The target was subunit S of a restriction endonuclease from Pasteurellaceae, or possibly one domain of that protein. Its site was a mostly helical surface, with aromatic and aliphatic side chains in the middle and polar residues and loops around the edge.

The target sequence was: MKKIEDVIKKIPVGKKYSQKTTFPEGLVPVLDQGKSGIIGYHNDKAGVIASIEKPAIVFANHTCYMRLICYDFSTIQNVFAFRGEETDIYWTYLATYGKQEFTEYKGHFPDFLIKEIVVPNVELTELFGQIVKESFSKIAMNDIENSFLTKIRDKLLPKLLNGEIKV

The starting design, a 66-residue minibinder, was: SDELVELAISYIKKAQNDYEALLKEAKRSENPEAARQAAEDYYVNKAAAPVRVLAEALEEEEEEEE

All structures and binding outcomes here were computed predictions, and none was measured.

The binder laid two helices across the site. On the first, A8, I9 and I12 covered the target's F128, I131 and V132. On the second, Y43 and V44 flanked the target's F136, while A47, A48 and V51 gathered around its L94. Salt bridges joined binder E20 to target K138 and binder D41 to target K35. Each candidate was made from the reference, meaning the best design so far, and compared with it.

The first candidate carried I12L, and its predicted binding outcome against the starting design was a wash. Isoleucine at this first-helix position had rested on the target's F128 and V132. Leucine kept both and added I131, while binder A48 lost touch with target L94. Either hydrophobic isomer apparently suited the patch, and the reference was unchanged.

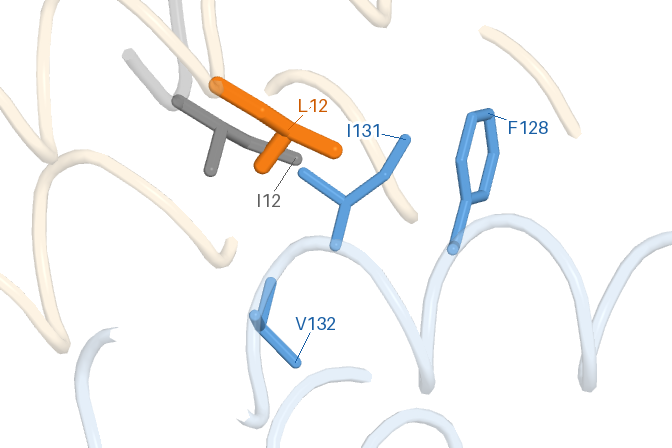
The I12L edit is shown with the old side chain in gray, the new one in orange and target residues F128, I131 and V132 in blue. Throughout, dashed lines are the polar contacts of just the one model drawn; a bond that most other predictions lack is treated as absent in the text.

Under A48V, predicted binding was impaired. The alanine, on the second helix, had sat against the target's L94, and with valine the binder could not be placed with confidence. There were thus no new contacts to read, but a branched side chain may have been too bulky for so close an approach. The alanine stayed.

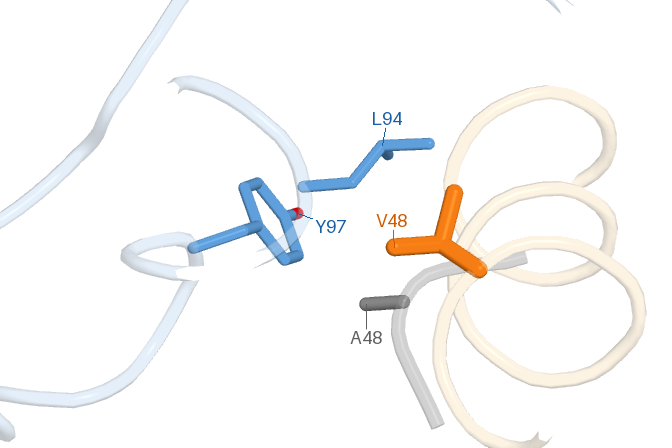
A48V is laid onto the reference pose beside target residues L94 and Y97.

The short version for V51Y was likely worse binding. Valine had nestled among the target's W91, L94, A95 and F128, whereas the tyrosine candidate gave no reliable complex. A long ring ending in a hydroxyl was probably a poor match for a nonpolar hollow that valine already occupied, and the edit was dropped.

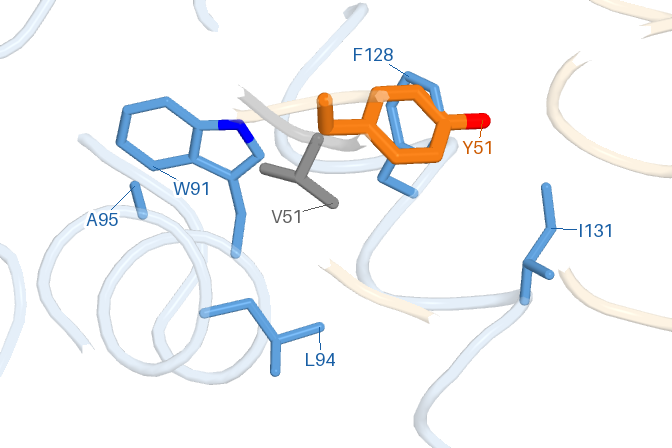
V51Y is overlaid on the reference pose among target residues W91, L94, A95, F128 and I131.

Once V51P was made, the modelled interaction was undermined. Valine's packing in that same hollow gave way to an uncertain binding arrangement. Proline lacks the backbone amide hydrogen that a helix needs, so it may have distorted the second helix as well as fitting the hollow badly. Valine was retained.

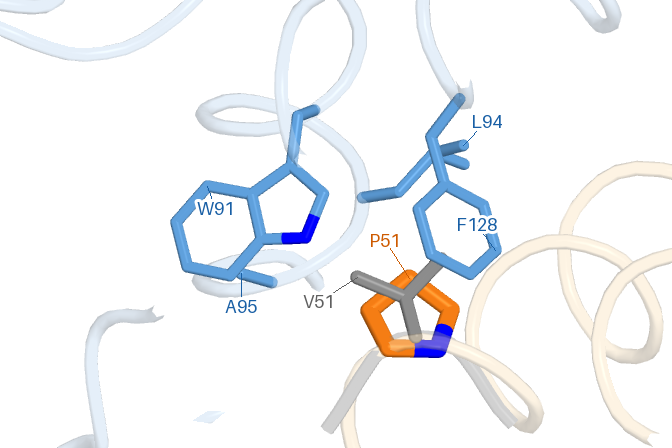
V51P is shown with target residues W91, L94, A95 and F128.

Y43H and V44L were evaluated together, and the pair hurt predicted binding. The tyrosine had hydrogen-bonded to the target's S135 and leaned on S135 and F136, while the valine had met the target rings of Y93, Y97 and F136. No dependable pose emerged afterward. Histidine offers less nonpolar surface than tyrosine and leucine needs more room than valine, so either could have been responsible. Neither was kept.

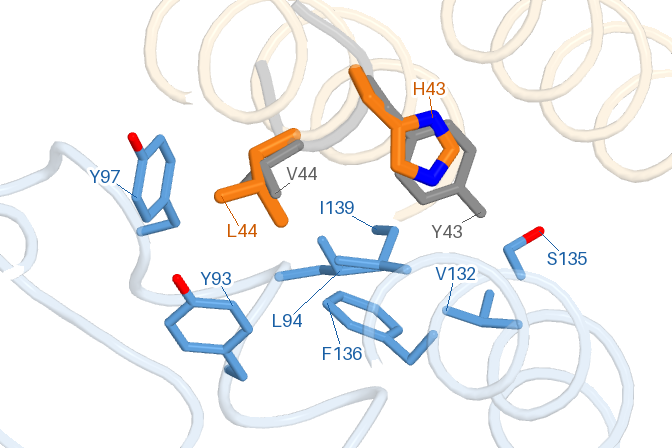
Y43H and V44L appear with target residues including Y93, Y97, S135 and F136.

For Q37Y with Y43H, the computed outcome against the reference was a loss. Binder Q37 had only grazed the target's loop residue S36, whereas Y43 had been well seated against S135 and F136. The edited binder's position was again unresolved, and it was set aside. Suspicion fell on the histidine common to both pairs, although it was never tried alone.

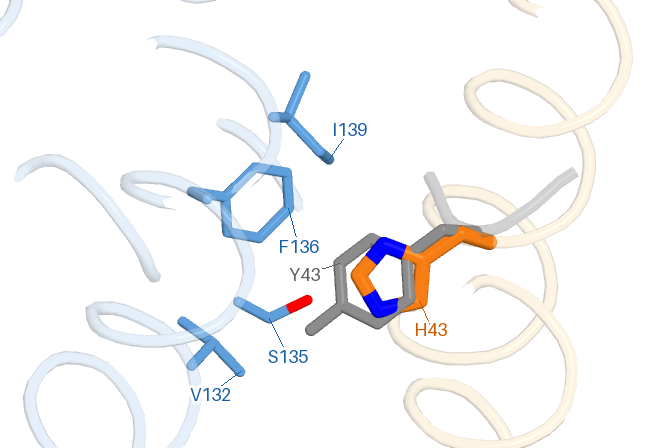
Y43H is shown beside target residues V132, S135, F136 and I139.

Predicted binding under L54I was preserved. Leucine, late in the second helix, had touched the target's F128, and isoleucine did the same. Moving the branch point seemed to matter little so long as a similar nonpolar group met the ring. The starting design remained the reference.

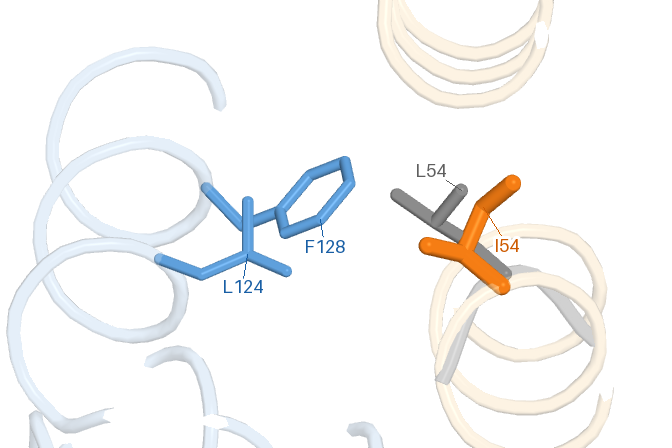
L54I is shown with target residues L124 and F128.

The verdict on A55M was a prediction of far better binding. Alanine had contacted V118 and P120 in a target loop, and methionine held both while extending to W91. Its long, flexible, sulfur-containing side chain suits aromatic rings and plausibly filled space that alanine had left empty. Elsewhere, binder V5, I9 and E59 picked up target L124, F128 and M1 respectively, while binder E56 let go of V118, suggesting that the helices had settled a little differently. This candidate became the reference.

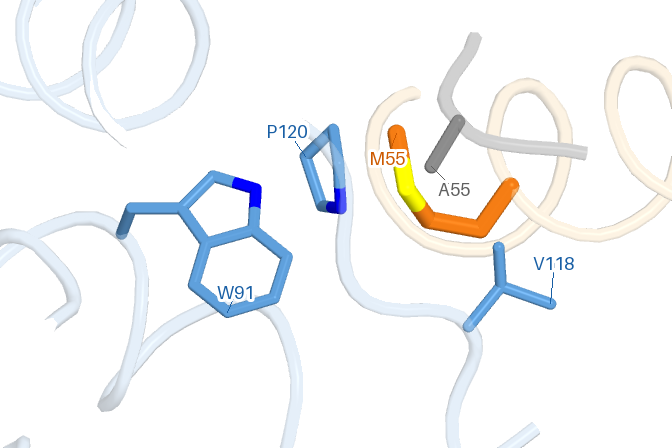
A55M is shown with target residues W91, V118 and P120.

Once A47L was introduced, the predicted interaction was severely undermined. The alanine's methyl group had lain against the target's L94, and with leucine no trustworthy placement was found. In the middle of the interface, the extra bulk may have held the second helix away from the target. The edit was discarded.

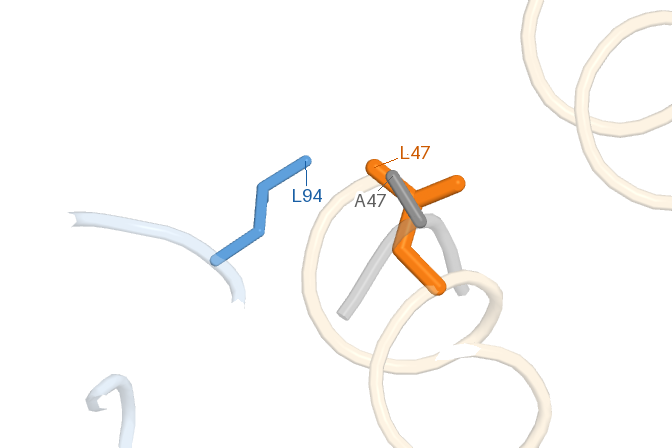
A47L is superimposed on the reference pose next to target residue L94.

The next candidate combined I12T and L54I, which greatly hurt computed binding. Both binder positions had packed against the target's F128, and both lost it: T12 met I131 instead, and I54 only brushed W91 and L124. Binder I9 also left F128 and V5 left target L124, and new packing by binder Q16, R36 and Q37 evidently did not compensate. Because L54I alone had been tolerated in the starting design, the smaller, more polar threonine was the likelier cause, though a joint effect was possible. The reference stood.

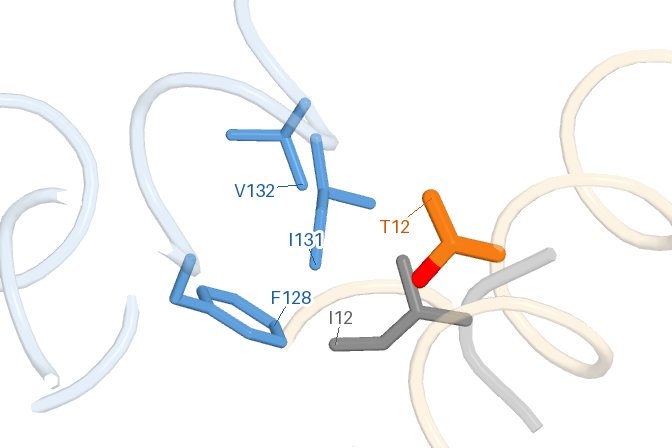
I12T is shown with target residues F128, I131 and V132.

For E33I, the predicted outcome relative to the reference was a gain. Glutamate, near the start of the second helix, had hydrogen-bonded to the target's N146, and isoleucine instead packed against N146 and L149. Nearby, binder R36 traded its salt bridge with target D143 for one with E145 and took up a hydrogen bond to N146, while binder Y43 reached target I139. The edit seemingly gave L149 a nonpolar partner without leaving N146 short of a polar one. It was carried forward with A55M.

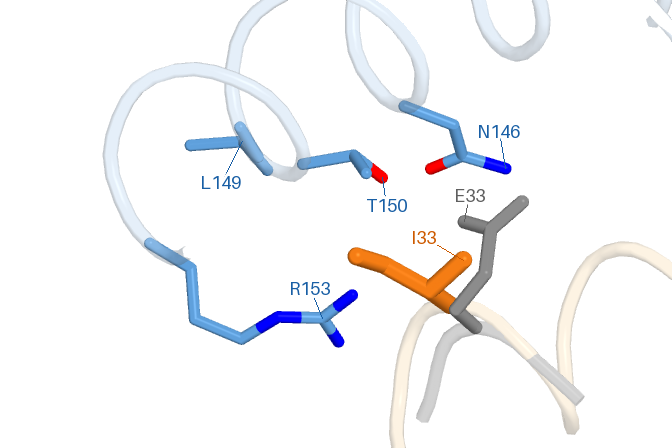
E33I is shown with target residues N146, L149, T150 and R153.

Modelled binding held steady under V5I. Valine, early in the first helix, had touched the target's L124, and isoleucine simply repeated that contact. The extra carbon found no new partner, and the reference kept its valine.

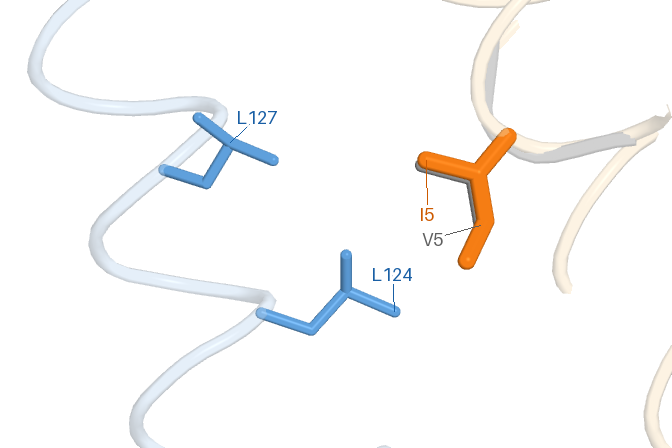
V5I is shown beside target residues L124 and L127.

The short version for I12L with R52Q was likely no change in binding. Leucine again spread over the target's F128, I131 and V132, where isoleucine in this reference had met only F128, but binder I9 lost its hold on that ring. Arginine at position 52 had hydrogen-bonded to the backbone of target Y97. Glutamine bonded to the backbone of L94, A95 and Y97 and rested on A95. The richer contacts did not explain the flat result, and the pair was not adopted.

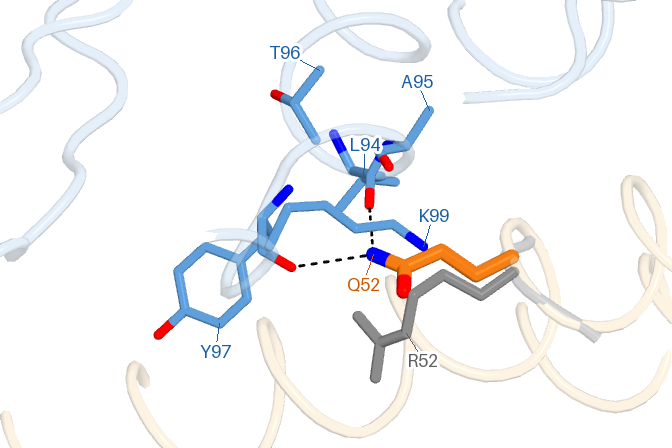
R52Q is shown with target residues L94, A95, T96, Y97 and K99.

With A47I in place, the computed interaction was weakened. Isoleucine retained alanine's contact with target L94 and added V132 and F136, and binder Q37 came against target S36. On the first helix, however, I9 lost target F128 and Q16 lost its hydrogen bond to the backbone of target I131. Taken with A47L, this suggested that bulk at position 47 disturbed the seating of the binder even when it made contacts of its own. Alanine stayed.

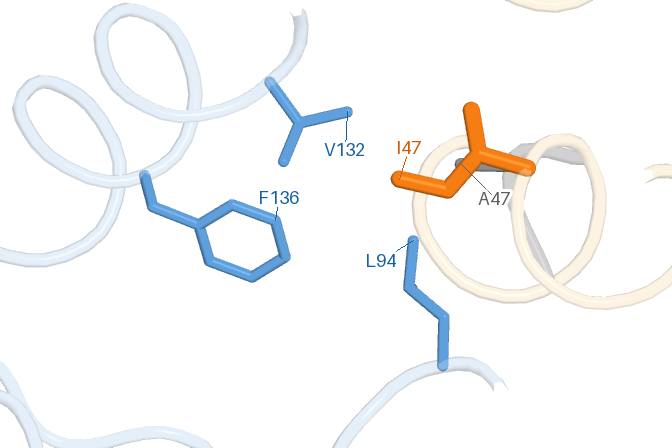
A47I is shown among target residues L94, V132 and F136.

R52Q was then evaluated alongside E56Q, and the pair helped predicted binding. Where arginine had bonded only to the backbone of target Y97, Q52 again engaged the backbone of L94, A95 and Y97 and lay against A95. An amide can both donate and accept hydrogen bonds, which suits exposed backbone where a helix ends. Binder position 56 had no persistent target contact before or after. Since R52Q had brought no gain with I12L, removing the glutamate may have mattered, perhaps by balancing the lost positive charge, but neither edit was tested alone. Both entered the reference.

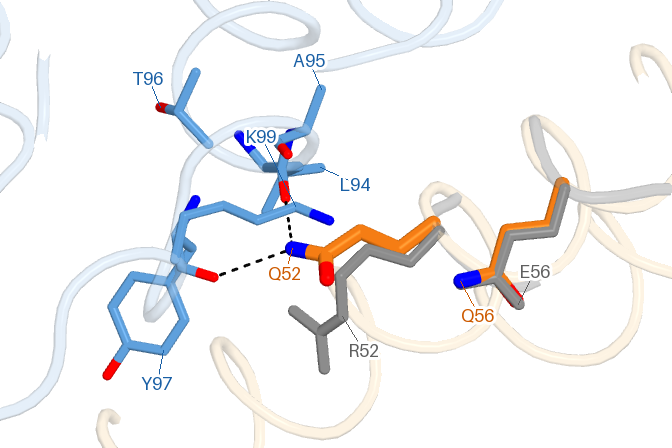
R52Q and E56Q are shown with target residues L94, A95, T96, Y97 and K99.

Against that reference, the expected binding outcome for Q52V was a loss. Valine's side chain could make none of glutamine's hydrogen bonds to the target backbone and only skimmed L94 and A95. Binder Q16 also lost its bond to the backbone of target I131. The position appeared to need the reach and polar tip that glutamine and arginine both offered, so Q52 was retained.

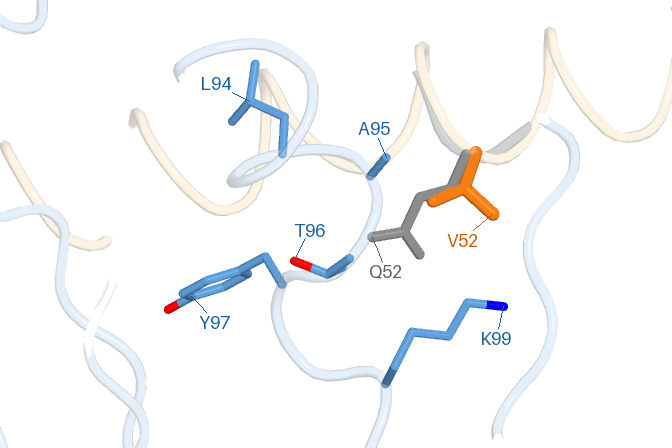
Q52V is shown with target residues L94, A95, T96, Y97 and K99.

Under Y43F, predicted binding was preserved. Phenylalanine kept tyrosine's packing against the target's S135, F136 and I139 and added V132, while binder Q16 gained a hydrogen bond to S135. The hydroxyl seemed dispensable here, with the ring doing the work. The reference was left as it was.

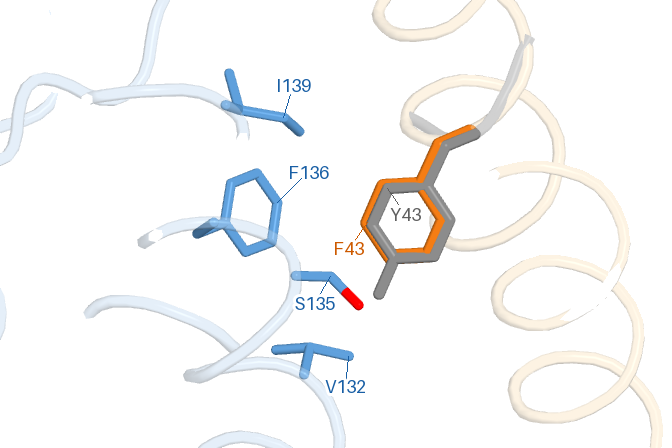
Y43F is shown with target residues V132, S135, F136 and I139.

The best design overall carried E33I, R52Q, A55M and E56Q. It had a confidently modelled interface and was predicted to bind far better than the starting design.

Its sequence was: SDELVELAISYIKKAQNDYEALLKEAKRSENPIAARQAAEDYYVNKAAAPVQVLMQALEEEEEEEE

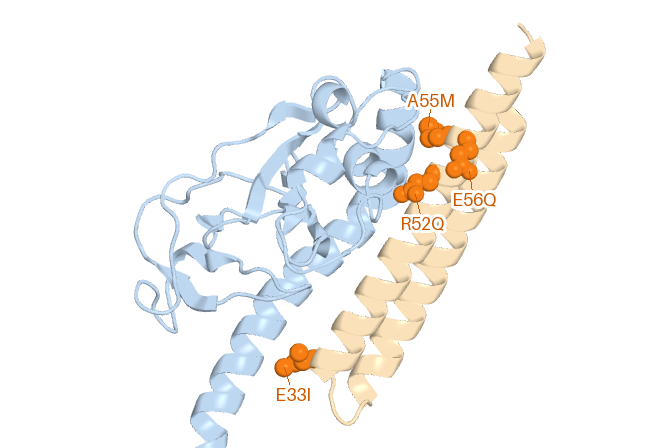
The whole final complex is shown with the target in pale blue, the binder in pale orange and the side chains changed by E33I, R52Q, A55M and E56Q as orange spheres.

For this target, the predictions favored a close-fitting hydrophobic center with added nonpolar reach at either end. In the center, that meant alanines at binder positions 47 and 48 against target L94, valine at 51, and tyrosine or phenylalanine at 43 beside V44. Isoleucine or leucine served at 12 and 54, covering target F128 along with binder A8 and I9. At the ends, they favored methionine at 55 against the target's W91, V118 and P120, which gave the largest gain, and isoleucine at 33 against its N146 and L149. Glutamine at 52, accompanied by glutamine at 56, suited the target backbone from L94 to Y97, and the salt bridges from binder E20 and D41 remained, though no edit tested them. The changes they disfavored were more bulk at 47 or 48, tyrosine or proline at 51 and a short nonpolar residue at 52, along with, on the evidence of paired edits only, threonine at 12 and histidine at 43.